# Substitutions in a helical minibinder against NinG

The target was NinG, a recombination protein from Pseudomonas. Its binding site was a surface of helices and loops, with hydrophobic side chains lying among acidic and basic ones.

Target sequence: MSLPSKPRKAKICKNPACTASFVPMRLGQAVCDFACGLAIKDVNQEKARKALADMGRKELRAAKEKVKSRAEYMKDAQTAFNAWVRERDAKLPCISCGRHHQGKYDAGHYRTVGSNPALRFEPLNCHRQCSPCNTHKSGDIVNYRIELVKRIGAELVEWLEGPHEPKRYSIEDLKTITAEYRAKTRELKRAAA

Starting binder sequence: SEALEAKLEQAKTALESLANIYVRTRKQLRRKLRRLEAAGEGGGPEARRIRRQLRQLRRRYFRIKRRLKARIRRLKRQIRAAQ

Computed backbone of the complex, before any changes:
């Protein structure tokens, strides 16, 4: 246990509904707790919704895009990409266990996105996998690799396993990825109908 | 033949991904080489290493591309034969 540091000055919580006096645990802490941070975020979103309701339809769409966070754009892109992976692989068994399940399927990643952000939206790094196999790490990776080599060849698997430069996704990148994979999914569904 | 069509879609996906991998990796290596050249290090050992990497990248790309295209042609023939 380290010795206690010098006391910091008390501040007033920035949440207008709280205004509690608190001692910040770190520099830059503006609210007394996590719930107050969320409350301020919700109030800002409510102001935005009210302003949007007063605008014309075209102006409303433009303003909604301005309040949408980077995290929301990332979620949209990931959802679109994952849906495309599940549709692409819909007629194939789970990549790791080789069985056709009636249960839930995920878009399972071969290399983790945390260690390999450049591979987040890489089609060769993501394949349809049943949810139980996706949650198990050691056995699933070995069987995943065996089948992956059969599907795409050893050289591309070795490329996935190699080093990758860090990747930062701009909001524009995420919009492009979202549109691309939504369109690809529509095409696959149209061809299957 | 649904399995054959899924295999064909996988091969097409691999071919598209291979092209994107090639373009992206080549761009990264060319950017590194341009920085070295601008710094007066274009004749140095790191610049020579990057040039070797670009040559190797090109050879691997065309080799894998040929194999994937051949697989796609074979799968298309198998799908037609099963109809």
């Amino acid at each position: 246990m380290s010795l206690p540091s010098k006391p910091r000055k008390a501040k007033i919580c920035k949440n207008p509904a709280c205004t509690a006096s608190f001692v910040p645990m770190r520099l830059g802490q503006a609210v007394c707790d996590f719930a107050c941070g969320l409350a301020i975020k919700d109030v800002n979103q409510e102001k935005a919704r009210k302003a949007l309701a007063d605008m014309g339809r075209k102006e409303l769409r433009a303003a909604k895009e301005k309040v949408k966070s980077r995290a929301e754009y990332m979620k949209d892109a990931q959802t679109a990409f994952n849906a495309w992976v599940r549709e692409r692989d819909a007629k194939l068994p789970c990549i790791s266990c080789g069985r056709h399940h009636q249960g839930k399927y995920d878009a399972g990643h071969y290399r983790t996105v945390g260690s390999n952000p450049a591979l987040r939206f890489e089609p060769l790094n993501c394949h349809r996998q049943c949810s139980p196999c996706n949650t198990h790490k050691s056995g699933d990776i070995v069987n995943y690799r065996i089948e992956l080599v059969k599907r795409i060849g050893a050289e591309l698997v070795e490329w996935l396993e190699g080093p990758h430069e860090p990747k930062r996704y701009s909001i524009e990148d995420l919009k492009t990825i979202t549109a691309e994979y939504r369109a690809k999914t529509r095409e696959l569904k149209r061809a299957a109908a | 033949s649904e399995a054959l069509e899924a295999k064909l879609e996988q091969a097409k996906t691999a071919l598209e991904s291979l092209a994107n991998i090639y373009v992206r990796t080549r761009k990264q290596l060319r950017r590194k080489l341009r920085r070295l050249e601008a710094a007066g290090e274009g004749g140095g050992p790191e610049a020579r290493r990057i040039r070797r990497q670009l040559r190797q990248l090109r050879r691997r790309y065309f080799r894998i591309k040929r194999r994937l295209k051949a697989r796609i042609r074979r799968l298309k023939r198998q799908i037609r034969a099963a109809q």

All structures and binding effects described here were computed, and none was measured.

The 83-residue binder laid two helices against NinG. Helix 1 ran from the target's K91 and L92, past R88, L124 and W159, to E165. Helix 2 met the target's R151, E155 and L156. Each mutant was compared with the parent, meaning the best design up to that point.

## K32->L + R71->Q

With K32->L + R71->Q, the design was far less likely to bind, by the model. In the parent, K32 on helix 1 formed a salt bridge with target E165, and R71 on helix 2 donated a hydrogen bond to the backbone of target R151. Both replacements were shorter and uncharged. The mutant could not be placed reliably on the target, and the two effects could not be separated.

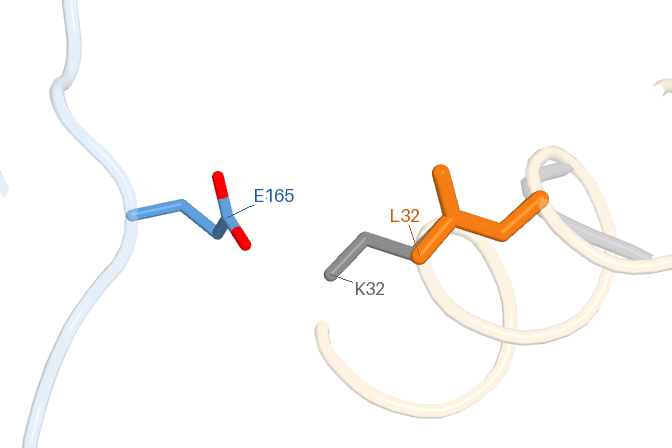
K32->L near target E165, with the mutant laid onto the parent's pose, the old side chain gray, the new one orange and the target residue blue. These views use one predicted model apiece and draw its polar contacts as dashes; the description keeps to bonds found in a majority of the models.

## A6->M + R63->V

Predicted affinity was much lower for A6->M + R63->V. A6 on helix 1 had rested against target L92, while R63 on helix 2 had paired with target E155. Methionine may have crowded the loop, and valine could not form the salt bridge, but no dependable binding mode emerged to show which mattered.

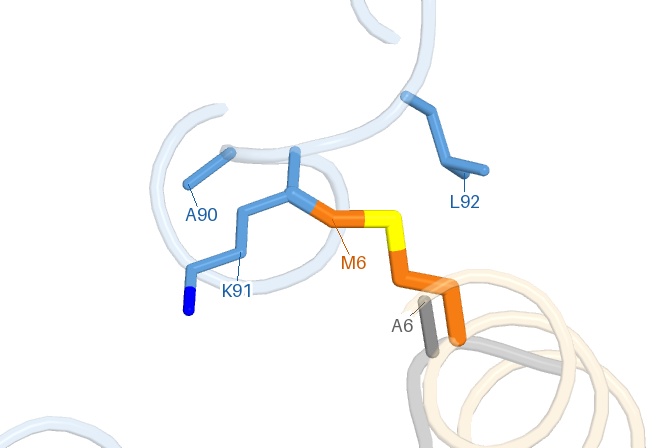
A6->M beside target A90, K91 and L92.

## T13->E + R60->N

T13->E + R60->N was predicted to be very harmful. T13 on helix 1 had packed against target R88, whereas R60 on helix 2 had no stable partner. That made a poorly tolerated charge at position 13 the likelier cause, although neither substitution was tried alone and the mutant's placement was uncertain.

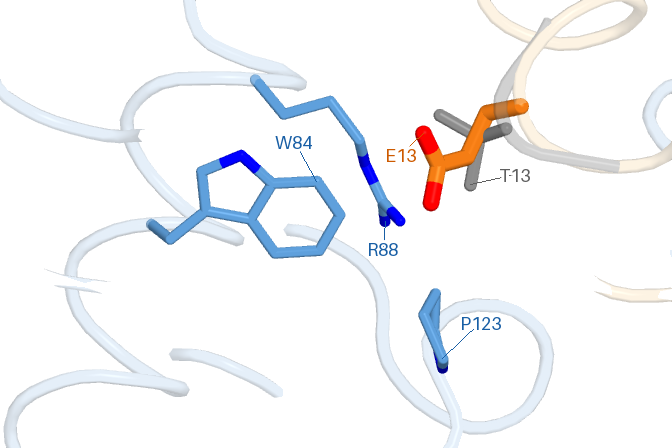
T13->E with target W84, R88 and P123.

## Q28->N

Q28->N left predicted affinity about the same, and the parent was retained. Both amides on helix 1 only grazed target E165, so shortening the side chain had little to disturb. The salt bridge from binder R24 to target E122 disappeared without evident cost.

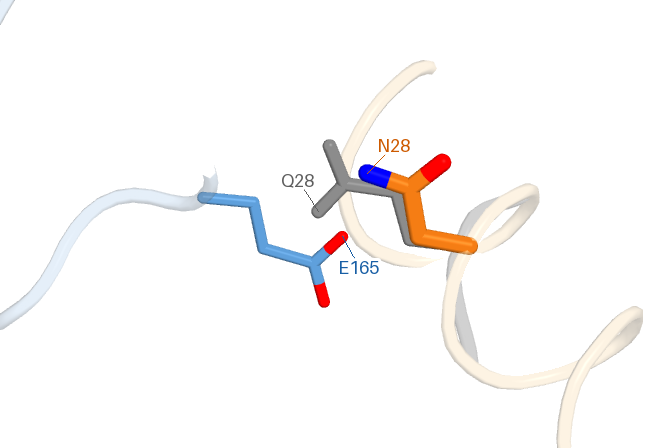
Q28->N near target E165.

## A3->E + E9->I

The A3->E + E9->I mutant was more likely to bind, by the model, and became the parent. On helix 1, A3 had made no lasting contact, while E3 brushed target K91, L92 and P93. Position 9 exchanged packing against target L188 for a glancing contact with R88, and binder T13 gained packing against target W84. Moving the acidic group toward a lysine and letting the helix settle may both have helped, but neither substitution could be credited alone.

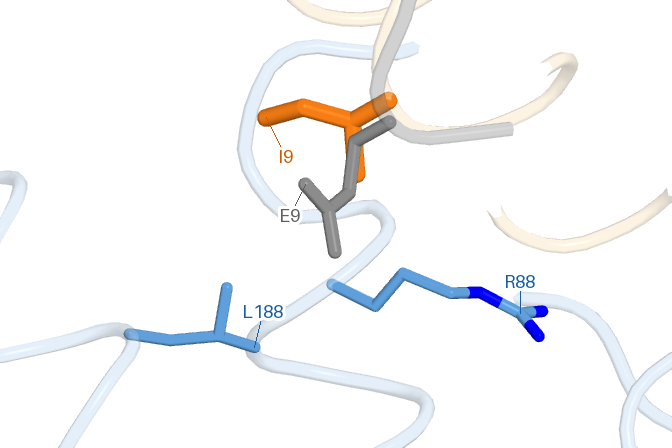
E9->I with target R88 and L188.

## L68->P

L68->P was expected to reduce affinity. The leucine had only skimmed target I152 and L156, and proline made no steady contact at all. Next door, binder R67 lost its salt bridge to target E155. Proline lacks the amide hydrogen that a helix needs, so it probably distorted this part of helix 2.

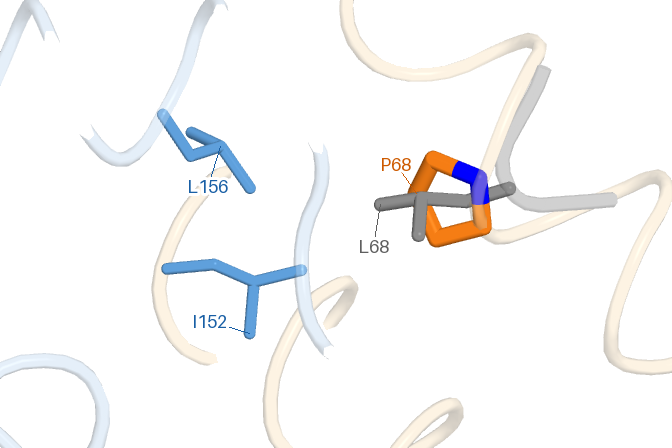
L68->P opposite target I152 and L156.

## Q10->D + L68->W

For Q10->D + L68->W, predicted affinity was far lower. Q10 on helix 1 had hydrogen-bonded to target D89 and packed against L92. Aspartate gained a salt bridge with target R88 but put its negative charge close to D89, while W68 made fuller contact with target I152 and L156. Charge repulsion, the bulk of tryptophan or both may have outweighed the new contacts.

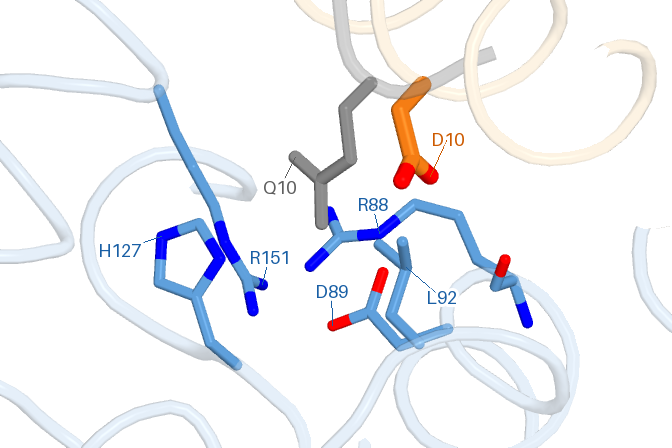
Q10->D among target R88, D89, L92, H127 and R151.

## Q10->F

Q10->F was predicted to be harmful. The ring packed against target R88, H127, R151 and I152, but gave up glutamine's hydrogen bond to D89 and its contact with L92. A rigid aromatic group may have fitted this space poorly despite touching more of its lining.

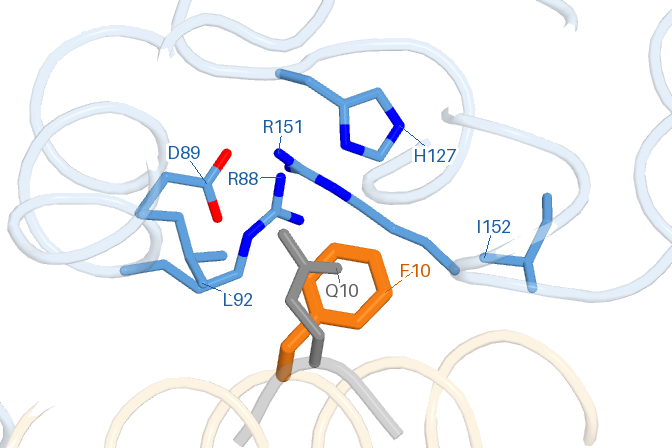
Q10->F among target R88, D89, L92, H127, R151 and I152.

## I21->L + K32->I

I21->L + K32->I, both on helix 1, made the design less likely to bind, by the model. Leucine preserved the packing against target W159, whereas I32 lost the salt bridge to E165. Binder A6 and T13 also lost contact with target K91 and W84, respectively. The missing charge pair was a plausible cause, though the altered branching at position 21 could have contributed.

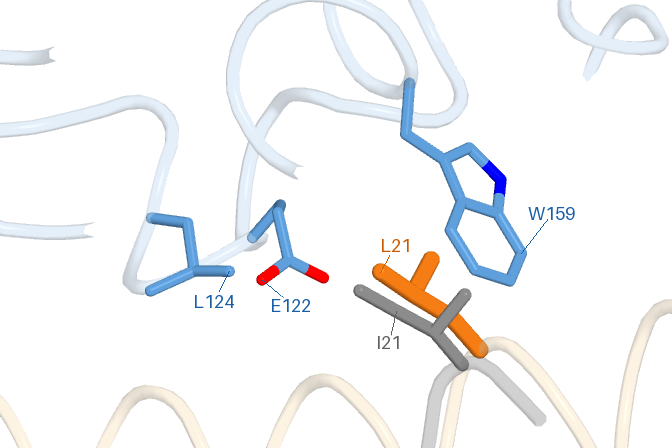
I21->L with target E122, L124 and W159.

## L18->K

L18->K was expected to reduce affinity sharply. Both side chains made only marginal contact from helix 1 to target L156, yet the binder shifted on the target. Binder A6 came off target K91, R24 lost its salt bridge to E122, and I64 no longer packed against E155. The leucine may have supported the seating of the helices in a way that a charged residue could not.

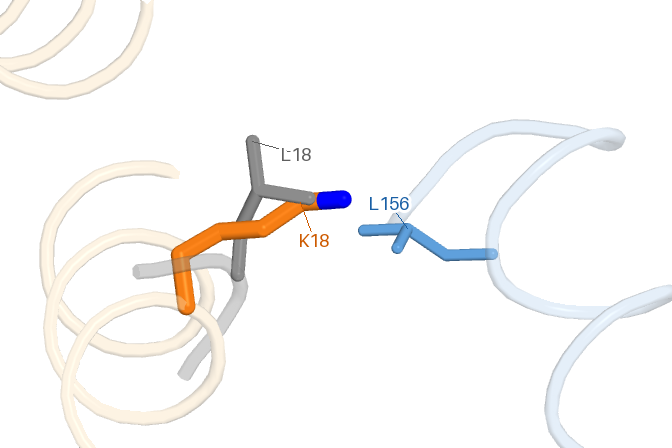
L18->K near target L156.

## R63->H

R63->H was predicted to be harmless but offered no gain, so it was not kept. Histidine scarcely reached target E155, with which arginine had formed a salt bridge, and the link from binder R24 to target E122 was also lost. Binder R67, another partner of E155, may have been enough to satisfy that carboxylate.

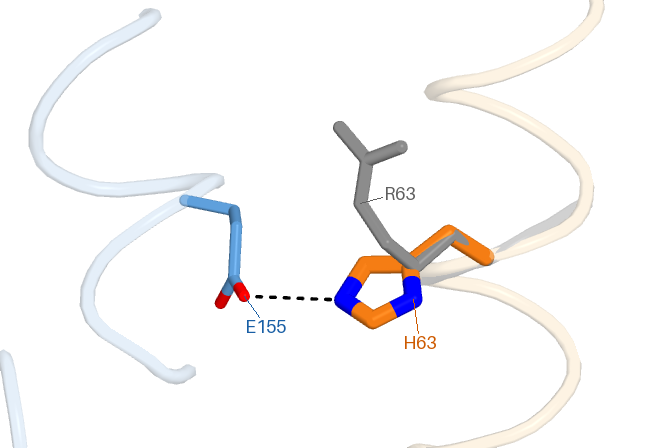
R63->H beside target E155.

## A6->G

Predicted affinity was higher with A6->G, which was carried forward. Alanine had packed against target K91 and L92, and glycine only brushed them. The salt bridge from binder E2 to target K91 went too, as did the hydrogen bond from binder S17 to target E122. These losses did not explain the gain, although removing the methyl group may have eased a tight approach to the loop.

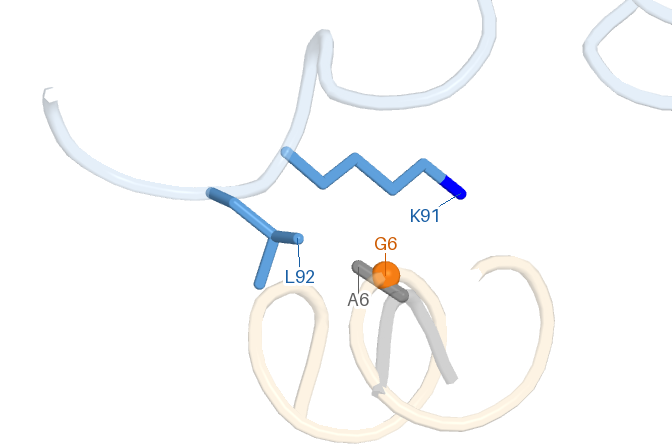
A6->G beside target K91 and L92.

## E2->R

With E2->R, the design was about as likely to bind, by the model, and the parent stayed. Near the start of helix 1, arginine maintained the packing against target K91 and added a hydrogen bond to the backbone of A90. A bond at this edge probably competed with water and so added little.

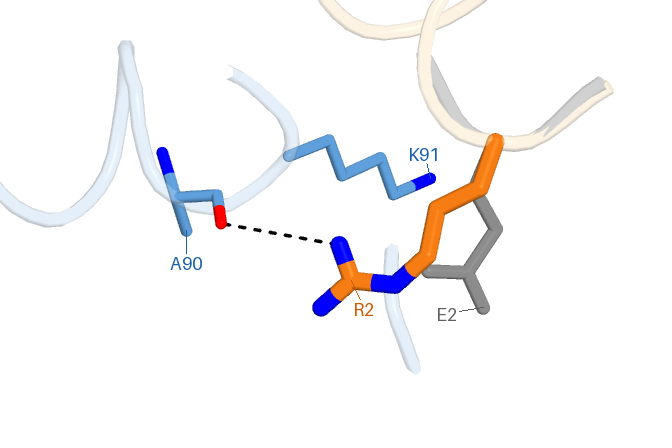
E2->R with target A90 and K91.

## Q10->M + Q28->R

Q10->M + Q28->R was expected to enhance affinity, and this mutant became the parent. In the preceding parent, Q10 had hydrogen-bonded to target H127 and leaned on R151. Methionine nestled among target R88, L92, H127, R151 and I152, perhaps because its flexible chain could adapt where phenylalanine could not. R28 packed against target E165 and formed a salt bridge with it, where Q28 had lacked a steady partner.

Elsewhere, binder A14 gained packing against target I152, while S17 and R71 regained hydrogen bonds to target E122 and the R151 backbone, respectively. Binder T13 lost contact with target W84. Both substitutions made chemical sense, but their shares of the gain remained unknown.

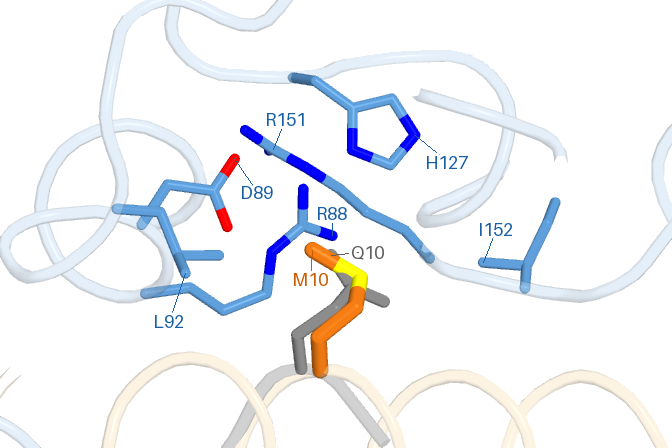
Q10->M among target R88, D89, L92, H127, R151 and I152.

## E3->Y + I64->V

E3->Y + I64->V was predicted to be neutral and was not adopted. Tyrosine packed against target L92 and P93, which glutamate had only skimmed. On helix 2, valine kept isoleucine's contacts with target E155 and L156. Either both substitutions mattered little or their effects cancelled.

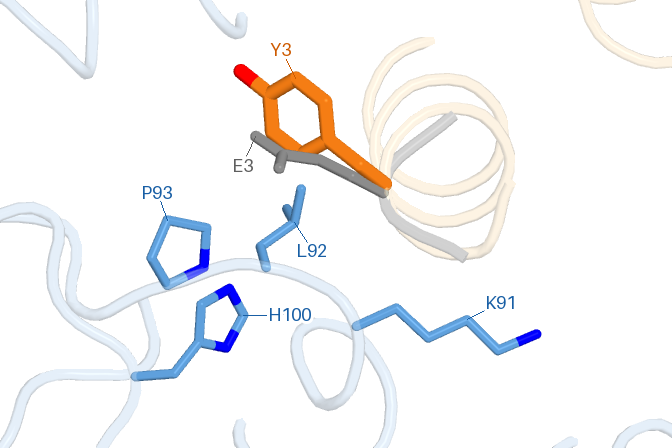
E3->Y near target K91, L92, P93 and H100.

## E2->A

Predicted affinity was essentially unchanged by E2->A, and the parent was kept. Alanine still lay against target K91, although binder M10 lost contact with target I152. Together with the arginine mutant, this suggested that neither charge nor length mattered much at position 2.

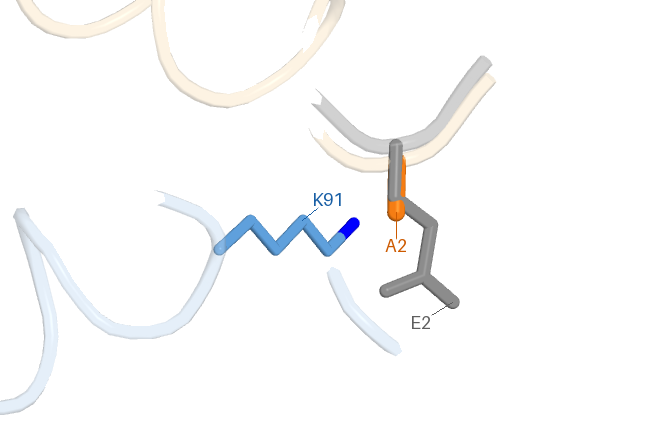
E2->A beside target K91.

## E5->Q + E16->D

E5->Q + E16->D was expected to leave affinity much as it was, and was not carried forward. On helix 1, E5 had formed a salt bridge with target K91, and E16 another with K184. Glutamine hardly reached K91, and aspartate had no consistent partner. Those ion pairs may have done little more than repay the cost of shedding water.

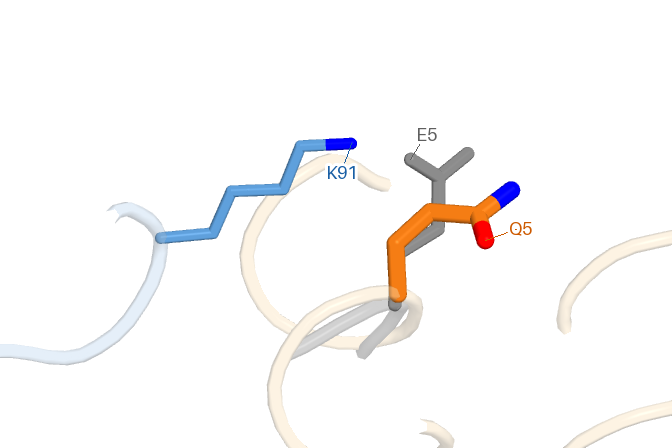
E5->Q beside target K91.

## The best design

The best design carried A3->E + A6->G + E9->I + Q10->M + Q28->R, all on helix 1. By the model, it was far more likely to bind than the starting design, and its interface was predicted with confidence.

Final binder sequence: SEELEGKLIMAKTALESLANIYVRTRKRLRRKLRRLEAAGEGGGPEARRIRRQLRQLRRRYFRIKRRLKARIRRLKRQIRAAQ

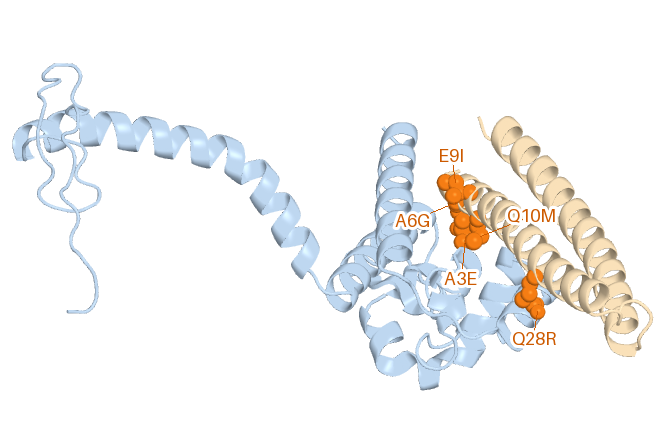
The whole final complex, with the target pale blue, the binder pale orange and the side chains that differ from the start as orange spheres.

## What the predictions favored

The predictions favored a line of packing contacts along binder helix 1. It comprised a flexible hydrophobic residue at position 10 between target L92, H127 and I152, then T13 against target R88, a small A14 against I152, S17 against L124 and E122, and an aliphatic residue at 21 against W159. On helix 2, a branched aliphatic residue at 64 covered target L156. Glycine was preferred to alanine at position 6, and E3 and I9 were favored as a pair.

Basic side chains suited the target's acidic patches, with binder positions 28 and 32 near E165 and R67 facing E155, while R71 reached the target's R151 backbone. Not every salt bridge counted, since those from binder E5, E16, R24 and R63 could be lost with little predicted effect. Position 2 accepted acidic, basic and small residues alike.

The predictions argued against proline at 68, lysine at 18 and phenylalanine at 10. On the weaker evidence of paired substitutions, they also favored avoiding acids at 10 and 13, bulky residues at 6 and 68, and the loss of the basic side chains at 32 and 71.